# Variants of a minibinder against GABARAPL1

The target is gamma-aminobutyric acid receptor-associated protein-like 1 (GABARAPL1).

Target sequence: MKFQYKEDHPFEYRKKEGEKIRKKYPDRVPVIVEKAPKARVPDLDKRKYLVPSDLTVGQFYFLIRKRIHLRPEDALFFFVNNTIPPTSATMGQLYEDNHEEDYFLYVAYSDESVYGKKKALQDRAAGLAGGSFRHV

Starting binder sequence: EDEEEVEVPPSQLRRVLREPGLDEEEMEVERIILRRRRVEGERFVEAWIDLEDGDSFKVIVRDNWEELVRQ

A model of the two together, with the target as the first chain:
Amino acid sequence: MKFQYKEDHPFEYRKKEGEKIRKKYPDRVPVIVEKAPKARVPDLDKRKYLVPSDLTVGQFYFLIRKRIHLRPEDALFFFVNNTIPPTSATMGQLYEDNHEEDYFLYVAYSDESVYGKKKALQDRAAGLAGGSFRHV
Amino acid sequence: EDEEEVEVPPSQLRRVLREPGLDEEEMEVERIILRRRRVEGERFVEAWIDLEDGDSFKVIVRDNWEELVRQ
Repeated sequence: MKFQYKEDHPFEYRKKEGEKIRKKYPDRVPVIVEKAPKARVPDLDKRKYLVPSDLTVGQFYFLIRKRIHLRPEDALFFFVNNTIPPTSATMGQLYEDNHEEDYFLYVAYSDESVYGKKKALQDRAAGLAGGSFRHV
Repeated sequence: EDEEEVEVPPSQLRRVLREPGLDEEEMEVERIILRRRRVEGERFVEAWIDLEDGDSFKVIVRDNWEELVRQ
């Protein structure tokens, strides 16, 4: 998956920062959150987050949704390694399973259920009929 | 209530993080803005931290609002 944070900062810089955070704050995890390519949702104003390890993915969804001002009926999907994470998982579990070698967890968000998908005319019609992500 | 927002001095960074982990270079904090949030009946504080070099990040912590805003 493609992240602007990685383009803005070389690997050694990111790794030094991620290692430092993890060593000093073992009860929280560093997360980069960016809009997926071609997604039709607002950008976040901040991309770097420190979150409690015991925060659920569902709680994090709600916090992000509120920040980008989505309506309750608007779809939002998170992607970690091209996979939609379960909402019942904790951010700590997600981090442990999916962090990159720079010690950051990378999360993309989109209005599409497939990462990086460009909506074609037919897919848009189908998406209106069944494209909702059910967030609990 | 979810919209309660307060700016606190950079000296409050230790209370936000509750550990001395970012106190060296991240003690170059320009501004800290706190906002209280409620998610599924649980309360959180979002701390927006602006650094003097133009970088910024957000820390999500469980509610200790009264401690964080206390002078």

All structures and binding effects described here are computed, and none has been measured.

## R62H

Binder Arg62, in strand 4, forms a salt bridge with target Asp54. With R62H, predicted binding falls sharply, and the starting sequence remains the working design.

The variant cannot be placed reliably on the target, so its contacts are unknown. Histidine is shorter than arginine and mostly uncharged at neutral pH, and it probably cannot maintain the pairing with the aspartate.

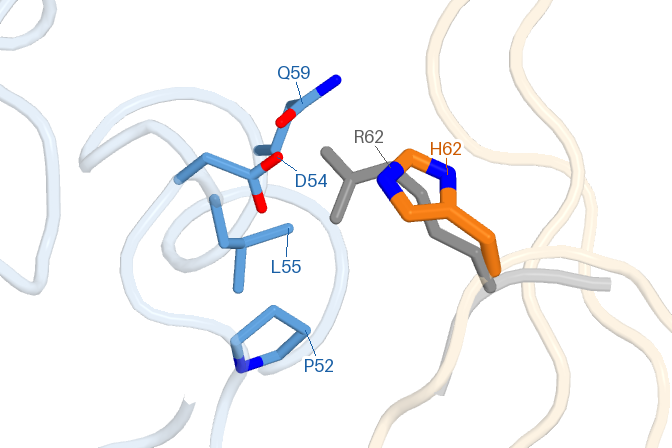
R62H, overlaid on the working design's pose near target Pro52, Asp54, Leu55 and Gln59, with the old side chain in gray, the new one in orange and target residues in blue. In every panel, a dashed line is a polar contact in that particular model; a bond that most other predictions lack is treated as absent in the text.

## E26W

Glu26 lies in a binder loop and pairs with Lys20 on a target helix. The E26W variant shows much poorer predicted binding and is set aside.

No dependable bound structure emerges. Tryptophan removes a complementary charge and puts a large ring beside a lysine, and either change could be responsible.

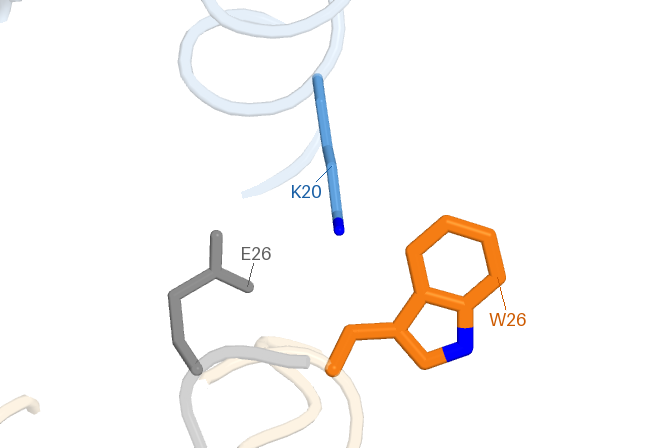
E26W, overlaid on the working design's pose beside target Lys20.

## D50E

D50E lengthens an acidic side chain in binder strand 3 that forms a salt bridge with target Lys46. Computed affinity drops far below that of the working design, and Asp50 stays.

The binding mode becomes uncertain even though the charge is conserved. This suggests that the exact placement of the carboxylate matters, with little tolerance for an extra methylene group.

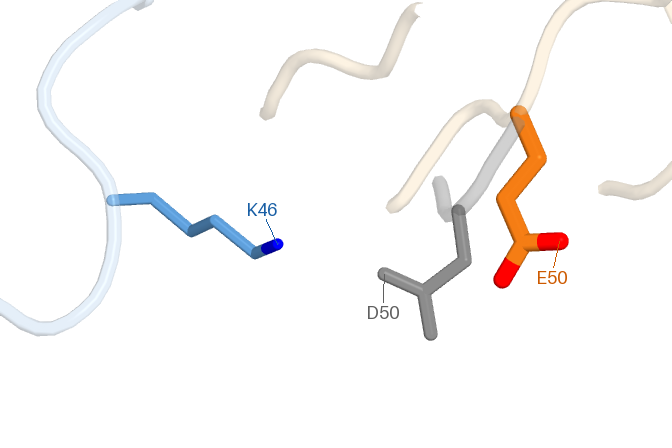
D50E beside target Lys46.

## R37A

Arg37, in binder strand 2, rests against target Leu63 and Lys66, with its positive charge close to those of Lys66 and Arg67. With R37A, predicted binding goes up, and the variant becomes the working design.

Ala37 still touches target Lys66. Binder Arg35 and Glu46 now reach target Arg67, the glutamate through a salt bridge. Binder Leu17 loses its backbone hydrogen bond to target Arg28, and binder Ile60 its contact with target Phe60. The likely benefit is relief of charge repulsion, which may also free target Arg67 to pair with an acid.

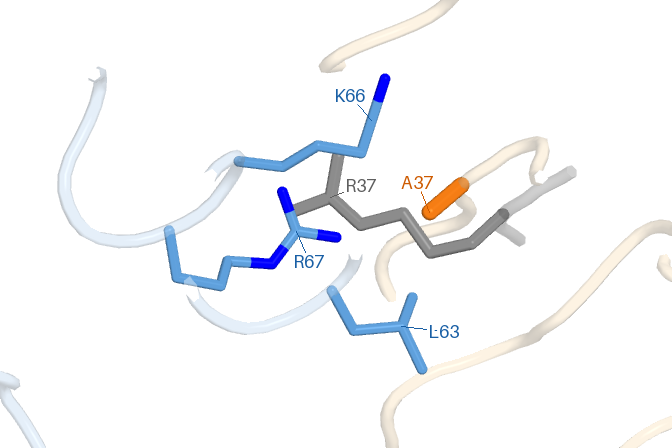
R37A with target Leu63, Lys66 and Arg67.

## S56Q

Binder Ser56, in strand 4, lies against target Lys46 and hydrogen-bonds to it. The S56Q variant shows poorer modelled binding and is not kept.

Gln56 makes the same kinds of contact, while binder Phe44 loses touch with target Gln59. The local contacts do not explain the decline.

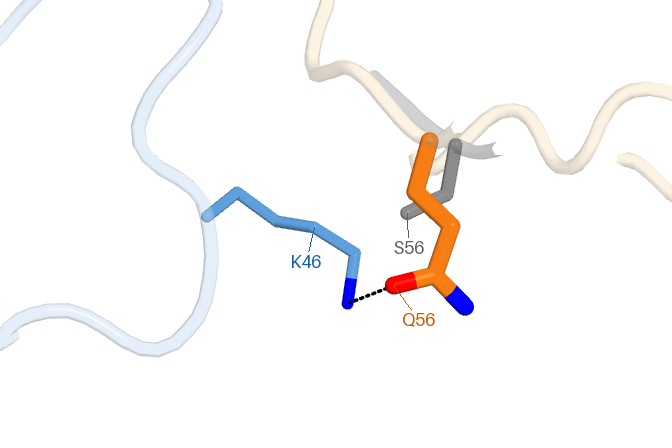
S56Q beside target Lys46.

## W48G

W48G removes a side chain in binder strand 3 that lies against target loop residues Asp45 and Lys46. Predicted affinity decreases greatly relative to the working design, which retains Trp48.

The variant has no well-defined position on the target. Glycine gives up the broad indole surface and is also a poor strand former, so both the interface and the binder's own sheet may suffer.

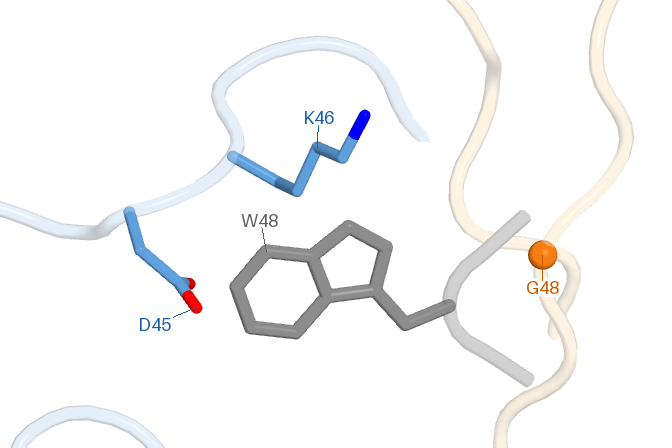
W48G with target Asp45 and Lys46.

## E46Y

Glu46, in binder strand 3, rests on target Arg67 and forms a salt bridge with it. With E46Y, computed binding goes down steeply, and the replacement is dropped.

The modelled complex is too uncertain to assign contacts. Tyrosine can stack against arginine but cannot balance its charge, which is probably what this basic part of the target needs.

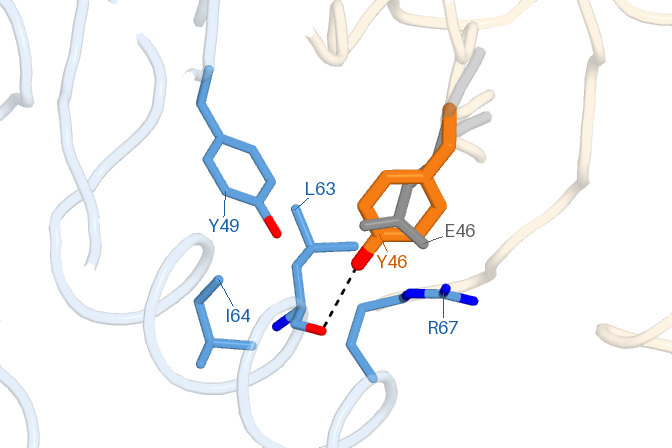
E46Y among target Tyr49, Leu63, Ile64 and Arg67.

## K58W

Binder Lys58, in strand 4, makes backbone hydrogen bonds with target strand residues Lys48 and Leu50. Its side chain touches target Lys46 and Tyr49, forms a salt bridge with Asp45 and lies near the like charge of Arg67. The K58W variant shows far weaker predicted binding and is rejected.

No reliable bound arrangement is found. A plausible cause is that the bulky indole does not fit here and disturbs the pairing between binder and target strands.

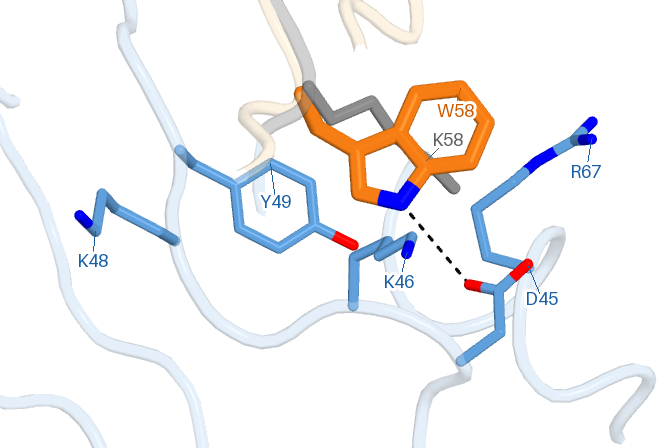
K58W with target Asp45, Lys46, Lys48, Tyr49 and Arg67.

## E40Y

E40Y replaces a binder loop glutamate that has no persistent contact with the target. Computed affinity roughly matches that of the working design, which is left as it is.

Tyr40 only grazes target Gly58 and Gln59. The ring apparently buries too little surface to make a difference.

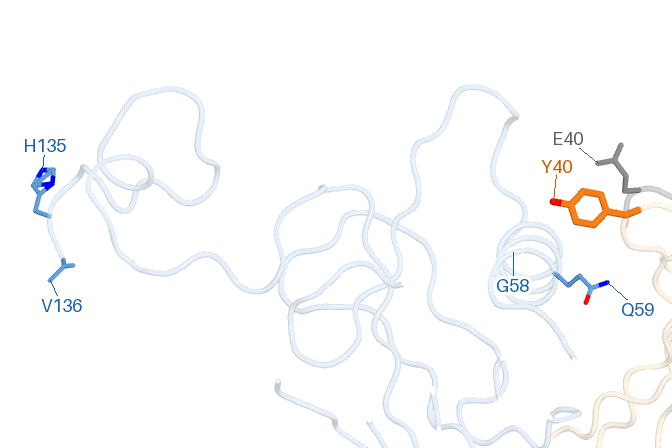
E40Y with target Gly58, Gln59, His135 and Val136.

## A37L

Ala37, in binder strand 2, touches target Lys66. With A37L, predicted binding stays about level, so alanine is retained.

Leu37 contacts target Leu63 instead. Elsewhere, binder Leu22 parts from target Lys24, and binder Phe44 from target Gln59. The similar results for alanine and leucine suggest that their advantage over arginine comes more from lacking its charge than from size.

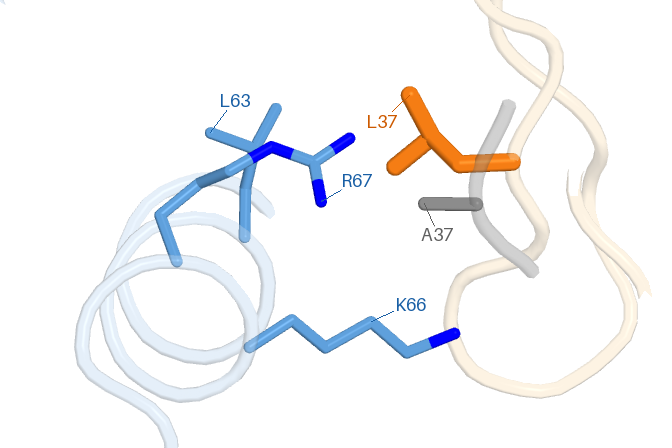
A37L with target Leu63, Lys66 and Arg67.

## P20L

Pro20 sits in binder helix 1 and makes no lasting contact with the target. The P20L variant shows much better predicted binding and becomes the working design.

The backbone of Leu20 hydrogen-bonds to target Arg28, and binder Ile60 regains target Phe60. Binder Leu17, Leu22 and Phe57 lose contact with target Tyr25, Lys24 and Leu50, respectively. Because the new bond involves the main chain, the gain probably owes more to removing proline than to leucine packing. Proline restricts backbone geometry and lacks an amide hydrogen, so replacing it may let this segment settle differently against the target.

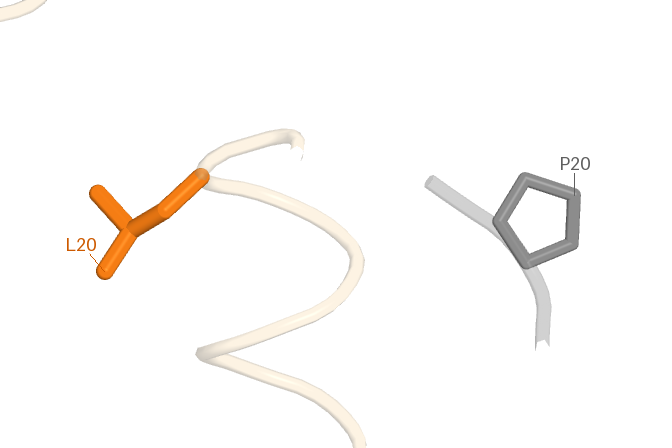
P20L, with the previous binder overlaid on the new pose and no target residue near enough to be drawn.

## L22M

L22M changes a binder loop residue that leans on target Tyr25. Modelled affinity is about equal to that of the working design, and Leu22 stays.

Met22 touches target Leu50 as well as Tyr25. Binder Glu26 recovers its salt bridge with target Lys20, which had lapsed in the working design, while binder Phe44 loses target Leu63. These changes may offset one another, leaving either hydrophobic side chain acceptable.

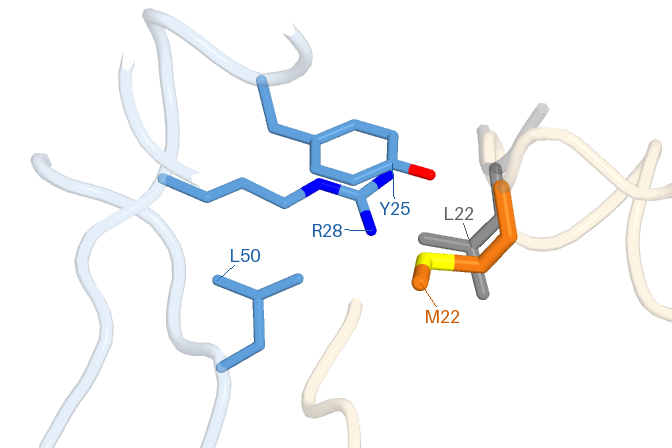
L22M with target Tyr25, Arg28 and Leu50.

## K58R

Lys58, in binder strand 4, pairs with target Asp45 and touches Lys46 and Tyr49, close to Arg67. With K58R, expected binding is essentially unchanged, and the replacement is not adopted.

Arg58 preserves these contacts and the strand pairing, and adds a hydrogen bond to the backbone of target Lys46. Binder Arg35 loses contact with target Arg67. Arginine presumably strikes the same compromise as lysine, attracted by the target's Asp45 but repelled by its Arg67.

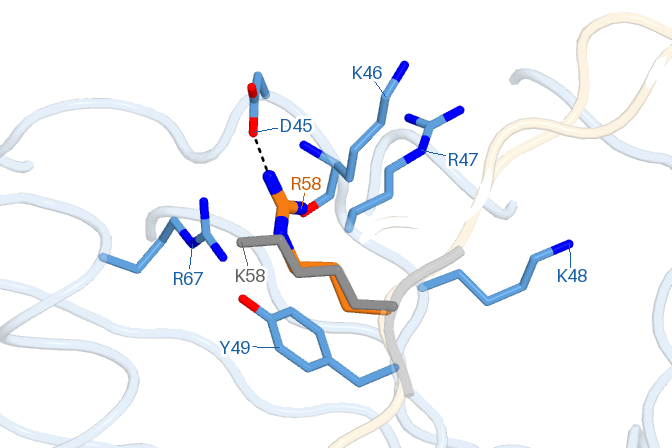
K58R with target Asp45, Lys46, Arg47, Lys48, Tyr49 and Arg67.

## E40L

Binder loop residue Glu40 still has no steady partner on the target. The E40L variant shows better computed binding and is carried forward as the working design.

Leu40 lies against Gly58, Gln59 and Phe62 on a target helix, and neighboring binder Val39 gains contact with target Lys66. Leucine appears to extend the nonpolar interface along this helix. Since tyrosine only brushed the same area, side-chain shape probably matters more than simply removing the acid.

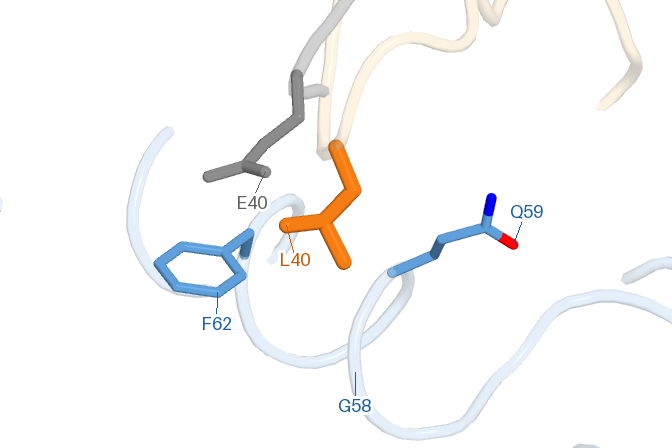
E40L with target Gly58, Gln59 and Phe62.

## V39R

V39R replaces a valine in binder strand 2 that contacts target Gln59, Phe62, Leu63 and Lys66. Predicted affinity is far lower than that of the working design, so Val39 is kept.

Arg39 retains only target Phe62, and binder Leu40 loses target Gln59 and Phe62. A long, positive side chain is probably ill suited to a largely nonpolar patch bordered by lysine, and it seems to dislodge its neighbor too.

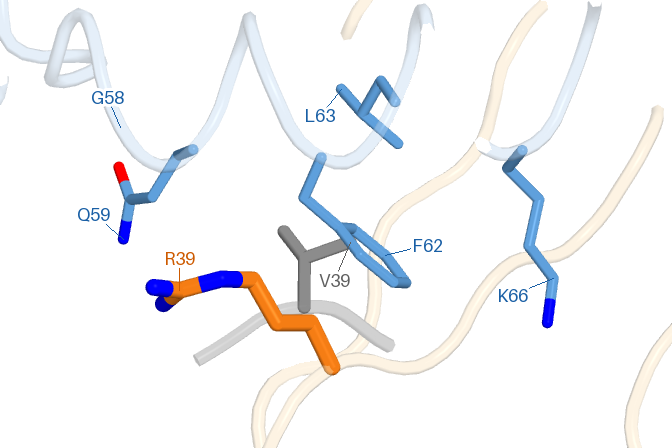
V39R with target Gly58, Gln59, Phe62, Leu63 and Lys66.

## K58V

Binder Lys58 takes part in the strand pairing, touches target Lys46 and Tyr49, and holds its charge near both Asp45 and Arg67 of the target. With K58V, predicted binding rises, and the variant becomes the working design.

Val58 gives up the salt bridge but keeps the packing and the backbone hydrogen bonds to target Lys48 and Leu50. Binder Trp48 trades target Asp45 for Arg67, binder Ser56 loses its hydrogen bond to target Lys46, and binder Ile60 leaves target Tyr49. Valine probably helps because it favors a strand conformation while avoiding both the repulsion felt by lysine or arginine and the bulk of tryptophan.

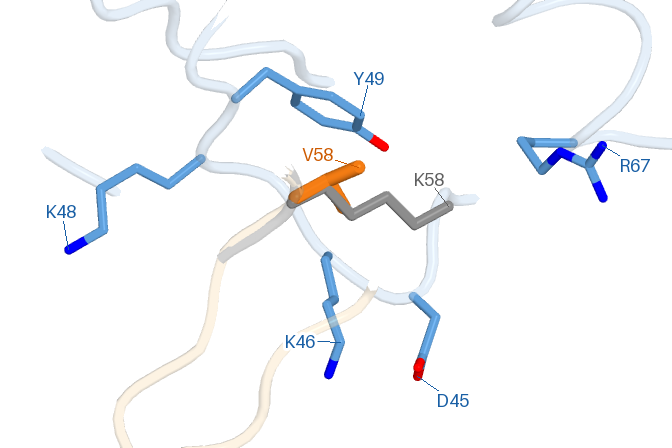
K58V with target Asp45, Lys46, Lys48, Tyr49 and Arg67.

## The design with P20L, R37A, E40L and K58V

The best design of the series carries these four replacements. Its predicted binding is far better than that of the starting binder, and its interface is modelled with confidence.

Final binder sequence: EDEEEVEVPPSQLRRVLRELGLDEEEMEVERIILRRARVLGERFVEAWIDLEDGDSFVVIVRDNWEELVRQ

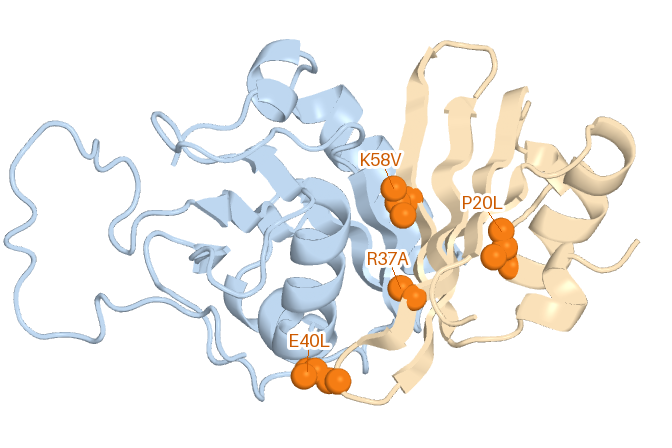
The whole final complex, with the target in pale blue, the binder in pale orange and side chains that differ from the start as orange spheres.

The predictions favor a binder that pairs an edge strand with target Lys48 and Leu50, here through the backbones of binder residues 58 and 60. Compact, branched side chains suit this strand: Val58 does better than positive residues and far better than tryptophan, while Ile60, which was not varied, covers target Val51, Pro52, Phe60 and Leu63. Along the target helix from Gly58 to Lys66, the preferred binder residues are aliphatic, with alanine or leucine at 37, valine at 39 and leucine at 40.

Around this core, the predictions favor complementary charges of suitable reach. Binder Arg62 meets target Asp54, and binder Asp50, Glu46 and Glu26 meet target Lys46, Arg67 and the Lys20–Lys24 pair, respectively. Binder Trp48 and the small Ser56 are also preferred beside target Lys46.

The features predicted to weaken binding are proline at binder position 20, positive charge at 37, 39 or 58 near target Lys66 and Arg67, aromatic rings in place of the binder's paired acids, and loss of its Trp48 side chain. Even a conservative replacement can be costly in the models, as glutamate is at binder position 50.